# A minibinder interface on the UPF0102 protein DCZ84_01225

The binder covers a surface of DCZ84_01225, a UPF0102 protein from the Parcubacteria group, where a strand bearing a lysine runs into a loop with a proline and a tryptophan. Beside them lies a helical stretch rich in arginine. All structures and binding effects described here are computed, and none has been measured.

Target sequence: MSDTKKQKIGALGEEHVATELIRRGHKIVDRNYCKPWGELDIVSMHENCIHFIEVKTVTRVTSSPHDYEAFENIHPWKRKRLGRIVRTYLLDKRIGDSIDWQIDAVSVTLDPDGGLLAMDFLEDIIL

Starting sequence of the 64-residue minibinder: QEPEYNKELFAKNAEYMFRLYQRANASRGEEPTLSEEEFLAALEAKDREAFERFLALFDEYLAQ

Folding the sequences together gives this model.
């Protein structure tokens, strides 16, 4: 799969997640926040809590088993990178201790035509 | 594969990065060893050692 097609599939997955978050009453605060040391896919506010939403999108080409990666098995380097960028965001936007925040991971599975097959939320993961 | 060294991204964040570098040094009671010009030049030159030193200092600052 070409890099351009991968980018389009990832963007489509993020759009599906953003739509679902809005349906759930979230307000989207930021998209694709990027610094030289990391990035955040979606940042939302829901019930006075900031949600840092990481989106993983995969395409199911066959009826094969799932190819998702369990979050418990995320490499320590990736966890450190995510923690750094989350804390960067809090500092950058001057978000104080009075506002709760959490990290959510969302797995999106698309069919080859970009149709949504599955969306799985893993809320409030601990780094 | 890896490059945390996106030149455009560094340029967009250069001044902010130097301010963080200053704040991190100040939190240790220290002055920066690099001037703003020297700091930005090192990042533009993709000096990996300088970037890693910044990240280590920044991680310490964030932990406070």
């Amino acid at each position: 799969m070409s890099d351009t097609k991968k980018q389009k599939i990832g963007a489509l997955g993020e759009e599906h997640v953003a739509t679902e978050l809005i349906r759930r009453g979230h307000k989207i605060v930021d998209r694709n926040y990027c610094k030289p040391w990391g990035e955040l896919d979606i940042v939302s506010m829901h019930e006075n809590c900031i949600h840092f939403i990481e989106v993983k999108t995969v395409t199911r080409v066959t009826s094969s088993p799932h190819d998702y990666e369990a979050f418990e098995n995320i490499h320590p380097w990736k966890r450190k990178r995510l923690g750094r960028i989350v804390r960067t965001y809090l500092l950058d936007k001057r978000i104080g201790d009075s506002i709760d925040w959490q990290i959510d991971a969302v797995s999106v599975t698309l069919d080859p035509d970009g149709g949504l097959l599955a969306m799985d939320f893993l809320e409030d993961i601990i780094l | 594969q890896e490059p945390e060294y996106n030149k455009e991204l560094f340029a967009k964040n250069a001044e902010y990065m130097f301010r963080l570098y200053q704040r991190a040094n100040a939190s240790r009671g220290e002055e920066p060893t690099l001037s703003e010009e020297e700091f930005l030049a090192a990042l533009e030159a993709k000096d990996r050692e300088a970037f890693e030193r910044f990240l280590a200092l920044f991680d310490e600052y964030l932990a406070q």

In the starting model, binder helix 1 lies along target residues Cys34 to Trp37, while helix 3 reaches from target Pro36 and Trp37 to Lys80, Arg84 and Arg87. Each variant is made from, and compared with, the working design, meaning the best design up to that point.

## Helices 1 and 3 around target Lys35, Trp37 and Arg84

For N13H with Y61T, the prediction is much poorer binding. In the working design, binder Asn13 hydrogen-bonds to target Lys35 and rests against Pro36, while binder Tyr61 only grazes target Leu91. The variant cannot be placed reliably on the target. A histidine ring may be unable to reproduce the hydrogen bond, but the effects of the two mutations cannot be separated, and neither is kept.

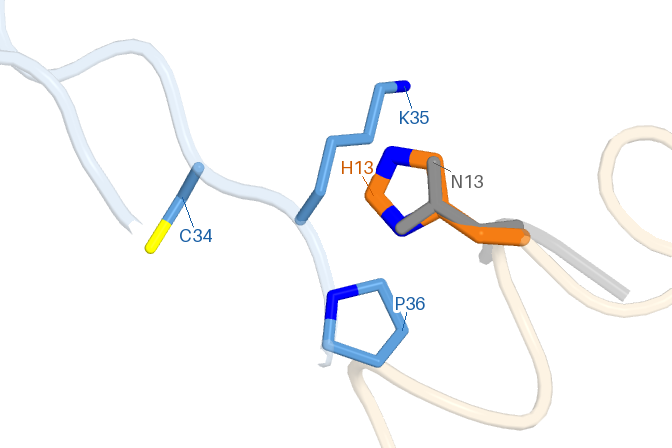
N13H near target Cys34, Lys35 and Pro36, with the variant laid onto the earlier design's pose (old side chain gray, new side chain orange, target residues blue). Here and below, any dashes link polar atoms that lie close in one sampled model; the text goes by what most predictions agree on, which may be fewer bonds.

Were the binder to take on F58V, the expected result would be a loss of binding. Binder Phe58, on helix 3, lies against target Trp37 and Arg84, and the valine variant has no dependable bound model. Valine is short, branched near the backbone and less suited to helices, so it may underfill this space or loosen the helix. It is set aside.

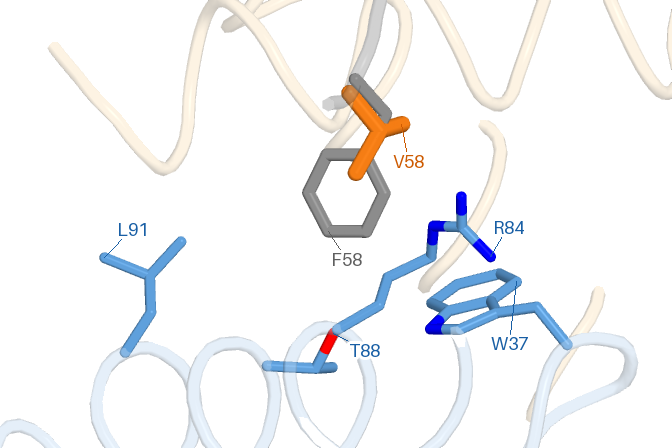
F58V among target Trp37, Arg84, Thr88 and Leu91.

Owing to F58L, the modelled interaction is reinforced. Leucine preserves the contacts with target Trp37 and Arg84, and binder Leu62 gains one with target Leu91. An aromatic ring thus appears unnecessary here: leucine reaches farther than valine and may let helix 3 settle better than phenylalanine does. F58L enters the working design.

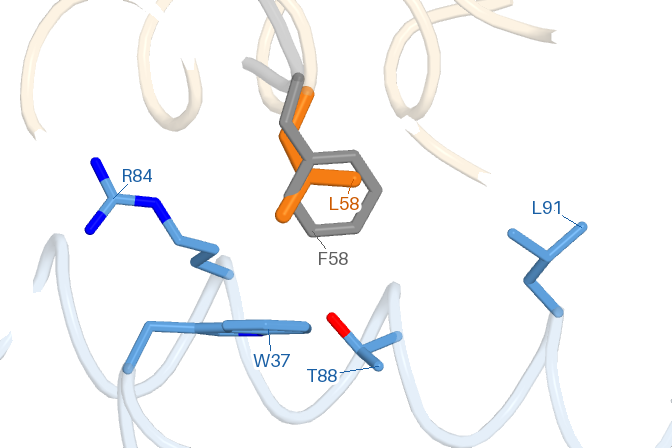
F58L among target Trp37, Arg84, Thr88 and Leu91.

Checked in silico, N13M with D59E looks like a large downgrade and is dropped. Methionine lacks the amide with which binder Asn13 hydrogen-bonds to target Lys35. Glutamate keeps the charge of binder Asp59, but its extra length may disturb the salt bridge to target Arg84. Both explanations are tentative, because the variant's placement is uncertain.

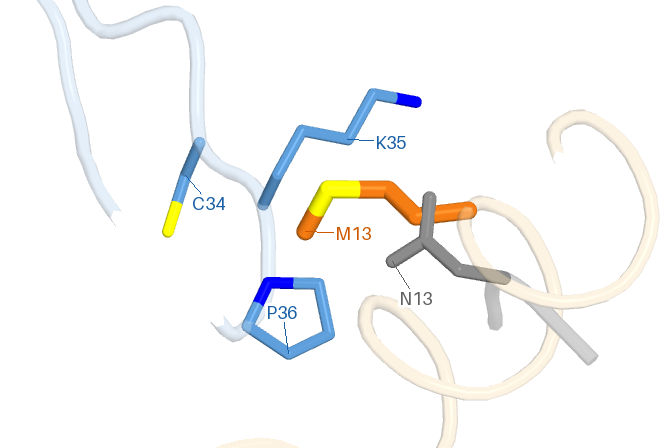
N13M beside target Cys34, Lys35 and Pro36.

## Helix 3 along the target's helical stretch

The computed verdict on L55E is far poorer binding. Binder Leu55 sits against target Trp37 and Arg84, and no trustworthy complex emerges once it is replaced. Although glutamate could in principle pair with arginine, the cost of removing water from a charge beside the tryptophan probably outweighs any gain. Leucine stays.

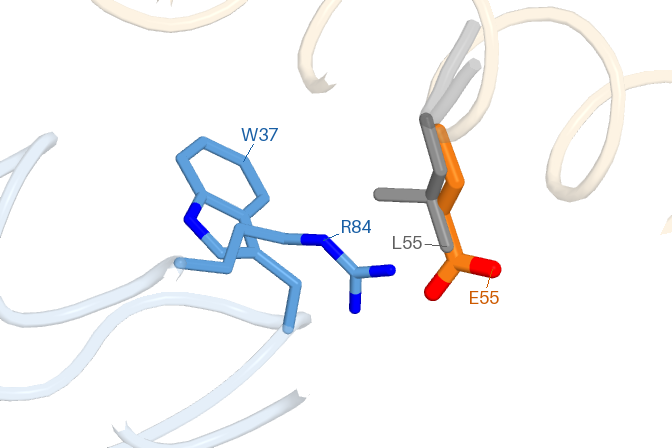
L55E beside target Trp37 and Arg84.

If the binder took on L55E together with L62D, the predicted result would be a severe loss of binding. The pair replaces both binder Leu55 and binder Leu62, which touches target Arg87 and Leu91, and leaves the bound arrangement unresolved. Since L55E alone is already very damaging, little can be concluded about L62D. Neither is adopted.

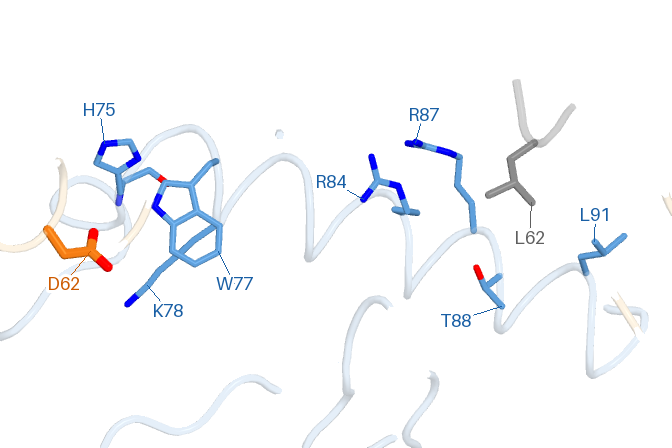
L62D, with the variant laid onto the earlier design's pose, among target residues including Trp77, Arg84, Arg87 and Leu91.

## Helix 1 beside target Lys35 and Asp92

With F10Y and Y16E, the predicted interaction is strongly undermined. Binder position 10 contacts target Pro36 with either ring. Binder Tyr16 lies against target Lys35 and Asp92, whereas glutamate forms a salt bridge with Lys35 and loses the Asp92 contact. The new bridge may not repay the loss of a broad ring, particularly near another acid, although F10Y could also contribute. The pair is discarded.

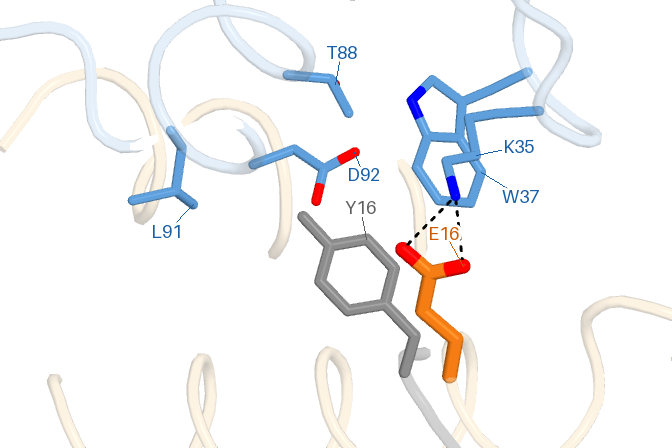
Y16E with target Lys35, Trp37, Thr88, Leu91 and Asp92.

Assessed by computation, Y16F with E44K appears to be a downgrade. Binder Phe16 retains the contacts with target Lys35 and Asp92 and adds Trp37 and Thr88. Binder position 44, on helix 2, has no lasting contact before or after. The contacts do not explain the decline, and the working design is unchanged.

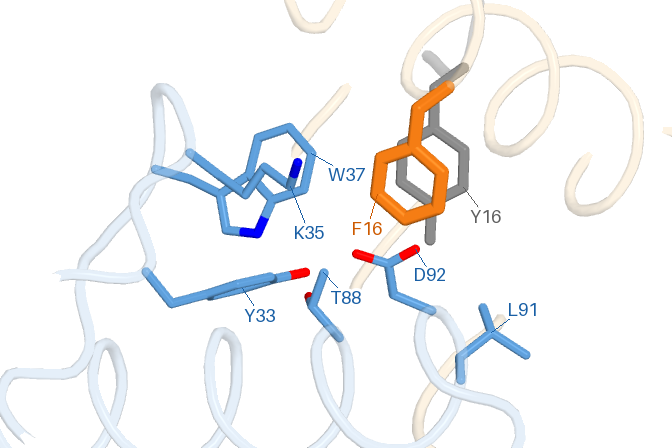
Y16F with target residues including Lys35, Trp37, Thr88 and Asp92.

## The end of helix 3

For D59Q with Y61V, the modelled outcome is much weaker binding. Glutamine removes the charge that pairs binder Asp59 with target Arg84, and valine shortens binder Tyr61, which now rests on target Leu91. Either loss could matter, but there is no reliable bound structure to inspect. Both original residues remain.

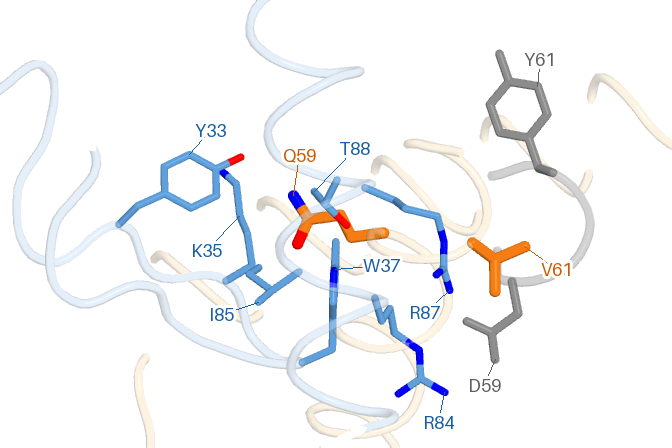
D59Q and Y61V, with the variant laid onto the earlier design's pose, near target residues including Trp37, Arg84, Arg87 and Thr88.

Were L58F and L62V introduced together, a large loss of binding would be expected. The first undoes the favorable leucine beside target Trp37 and Arg84, and the second shortens the side chain that reaches target Arg87 and Leu91. The variant finds no convincing placement. Valine plausibly adds to the cost of the reversion, and both leucines are retained.

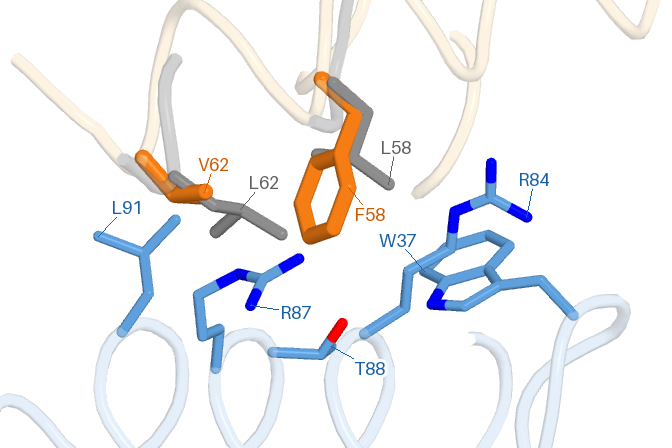
L58F and L62V with target Trp37, Arg84, Arg87, Thr88 and Leu91.

## The middle of helix 1

Through N13E and R19E, the computed interaction is strengthened. Binder Glu13 replaces the hydrogen bond to target Lys35 with a salt bridge and lies against both that lysine and Pro36. Binder position 19 makes no persistent contact in either form. The bridge is the likelier cause, though a more negative binder may also suit this basic surface, and neither mutation is tested alone. Both are carried forward.

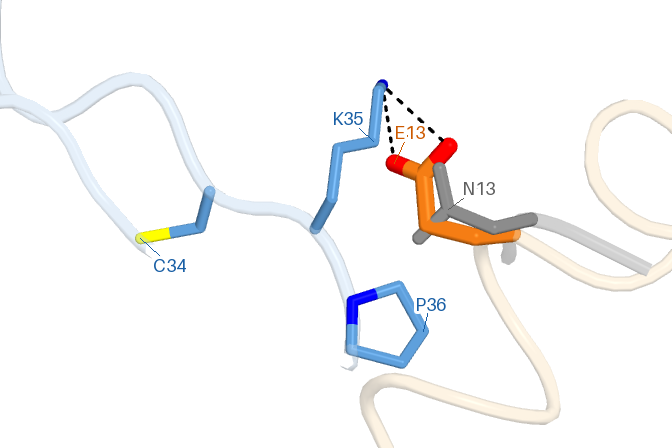
N13E beside target Cys34, Lys35 and Pro36.

Examined in silico, Y16F on its own looks like a major downgrade. Phenylalanine keeps the contacts with target Lys35 and Asp92 and adds Thr88, so these offer no clear explanation. Only the hydroxyl is removed, which suggests that it helps in this particular background. Binder Tyr16 stays.

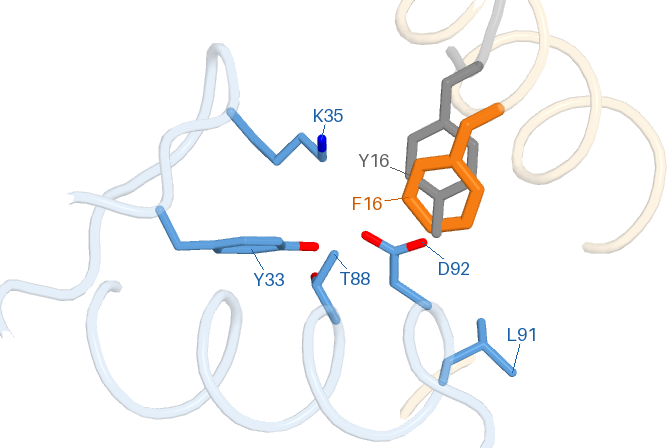
Y16F with target Tyr33, Lys35, Thr88, Leu91 and Asp92.

## The amino-terminal loop and helix 1

The prediction for E4D with K7V is improved binding. Binder Glu4 has no stable contact, whereas Asp4 makes a backbone hydrogen bond to target Arg81. Binder Asn6 also comes to rest against target Pro36, forming a hydrogen bond between the two backbones. Binder position 7 has no regular partner before or after. The mutations may reposition the loop, and both join the working design with their separate contributions unknown.

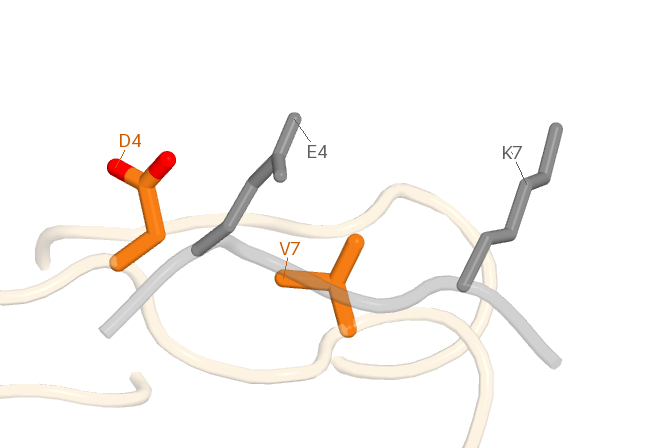
E4D and K7V, with no target residue close enough to be drawn.

Should the binder acquire L9E and F10L, binding would be expected to weaken. Binder Leu9 covers target Cys34, Lys35 and Pro36, and glutamate gives up the lysine contact despite its complementary charge. Binder Leu10 still meets target Pro36, which gains binder Tyr5 and Met17 as neighbors but loses its packing with binder Asn6. Reduced nonpolar cover may be responsible, and the pair is not kept.

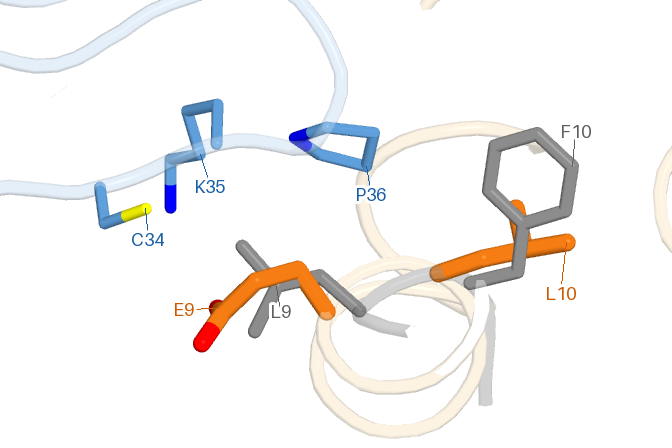
L9E and F10L beside target Cys34, Lys35 and Pro36.

With E2P and Y16F, the modelled interaction is essentially undisturbed. Binder position 2 does not engage the target consistently as either residue, and binder Phe16 adds target Trp37 and Thr88 to the Lys35 and Asp92 contacts. The cost of losing the hydroxyl may depend on background, or proline may offset it. The working design stays as it is.

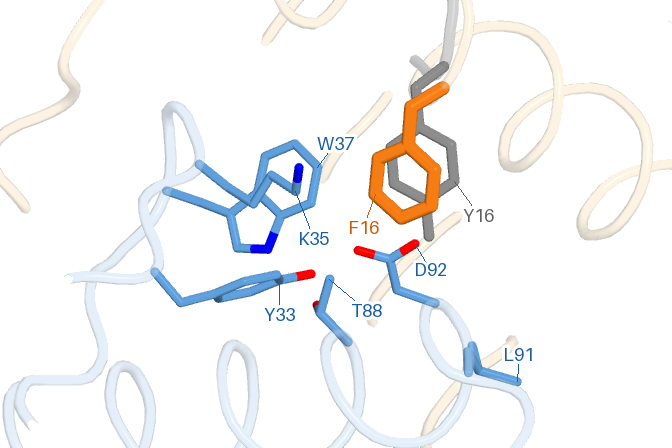
Y16F among target residues including Lys35, Trp37, Thr88 and Asp92.

Tested computationally, Y5R looks like a steep downgrade. Binder Tyr5 only brushes target Pro36, Trp37, Arg81 and Arg84, and arginine holds no contact steadily. Binder Asn6 loses its hydrogen bond and packing with target Pro36, and binder Leu9 leaves target Cys34, although binder Met17 gains the proline. The tyrosine may support the loop's shape, and it is retained.

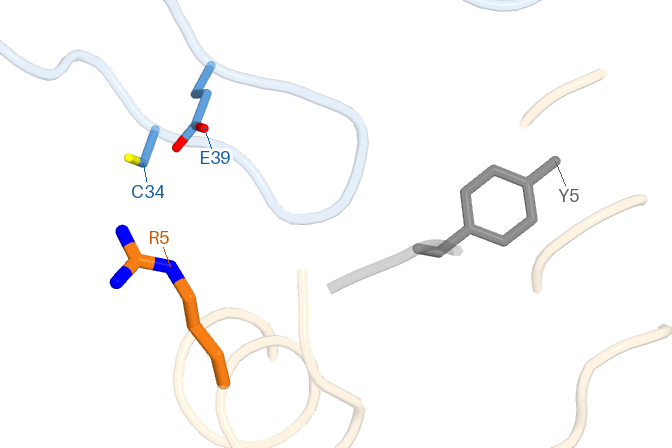
Y5R near target Cys34 and Glu39, with the old binder laid onto the new pose.

For Y5Q, the computed result is far poorer binding. Glutamine likewise finds no lasting partner, and target Pro36 again loses both interactions with binder Asn6 while gaining binder Met17. Because a neutral replacement also fares badly, loss of the tyrosine explains the two results better than charge repulsion does. The mutation is rejected.

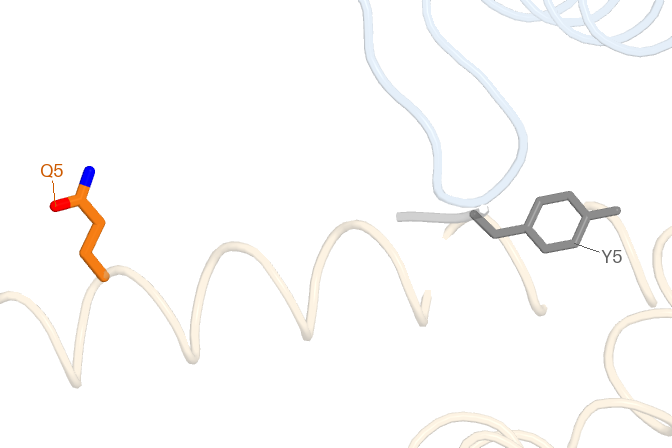
Y5Q, with the old binder laid onto the new pose and no target residue close enough to be drawn.

## The flank of helix 3

Were the binder to carry R53E, the prediction would be little or no change in binding. Neither arginine nor glutamate at binder position 53 stays in contact with the target. Extra negative charge therefore seems insufficient by itself, at least here, and the mutation is not adopted.

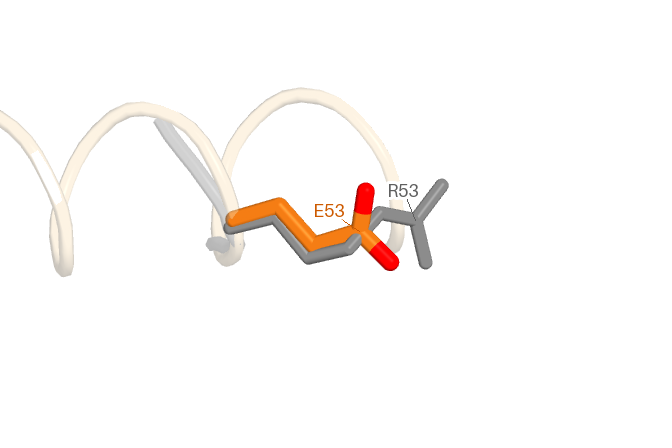
R53E, with no target residue close enough to be drawn.

## The whole interface

The best design overall carries E4D, K7V, N13E, R19E and F58L. It is predicted to bind far better than the starting design, and its interface is modelled with confidence.

Final sequence: QEPDYNVELFAKEAEYMFELYQRANASRGEEPTLSEEEFLAALEAKDREAFERFLALLDEYLAQ

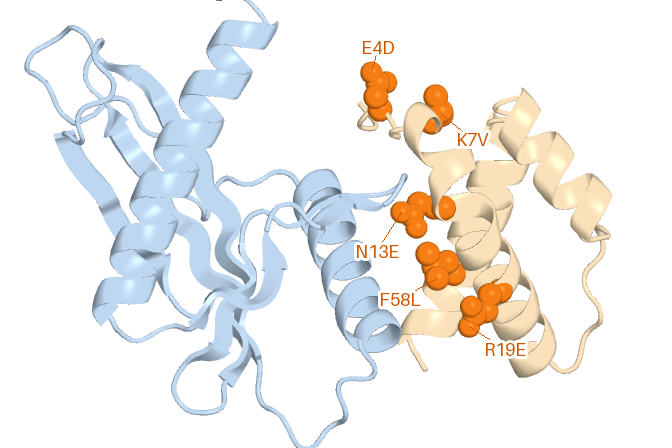
The final complex, with the target pale blue, the binder pale orange and the side chains that differ from the start as orange spheres.

The predictions favor a nonpolar cradle for target Trp37, formed by binder Met17, Leu20, Phe51, Phe54, Leu55 and Leu58, with leucine preferred to phenylalanine or valine at position 58. Binder Leu9 and Phe10 cover target Pro36, while binder Tyr61 and Leu62 meet target Leu91 and Arg87, respectively.

Around this core, the favored design pairs binder Glu13 with target Lys35 and binder Asp59 with target Arg84, and tyrosine is the safest choice at binder position 16. In the loop, binder Pro3 rests on target Trp77 and Arg81, binder Asp4 and Asn6 supply backbone hydrogen bonds, and binder Tyr5 appears to hold the arrangement together.

The predictions argue against an acid at binder position 55, valine at 58, and arginine or glutamine at 5. Less directly, since the evidence comes from paired mutations, they disfavor acids at binder positions 9 and 16, histidine or methionine at 13, replacement of Asp59, and shorter side chains at 61 and 62. Basic as this surface is, an acid is expected to help only where it leaves the nonpolar contacts intact.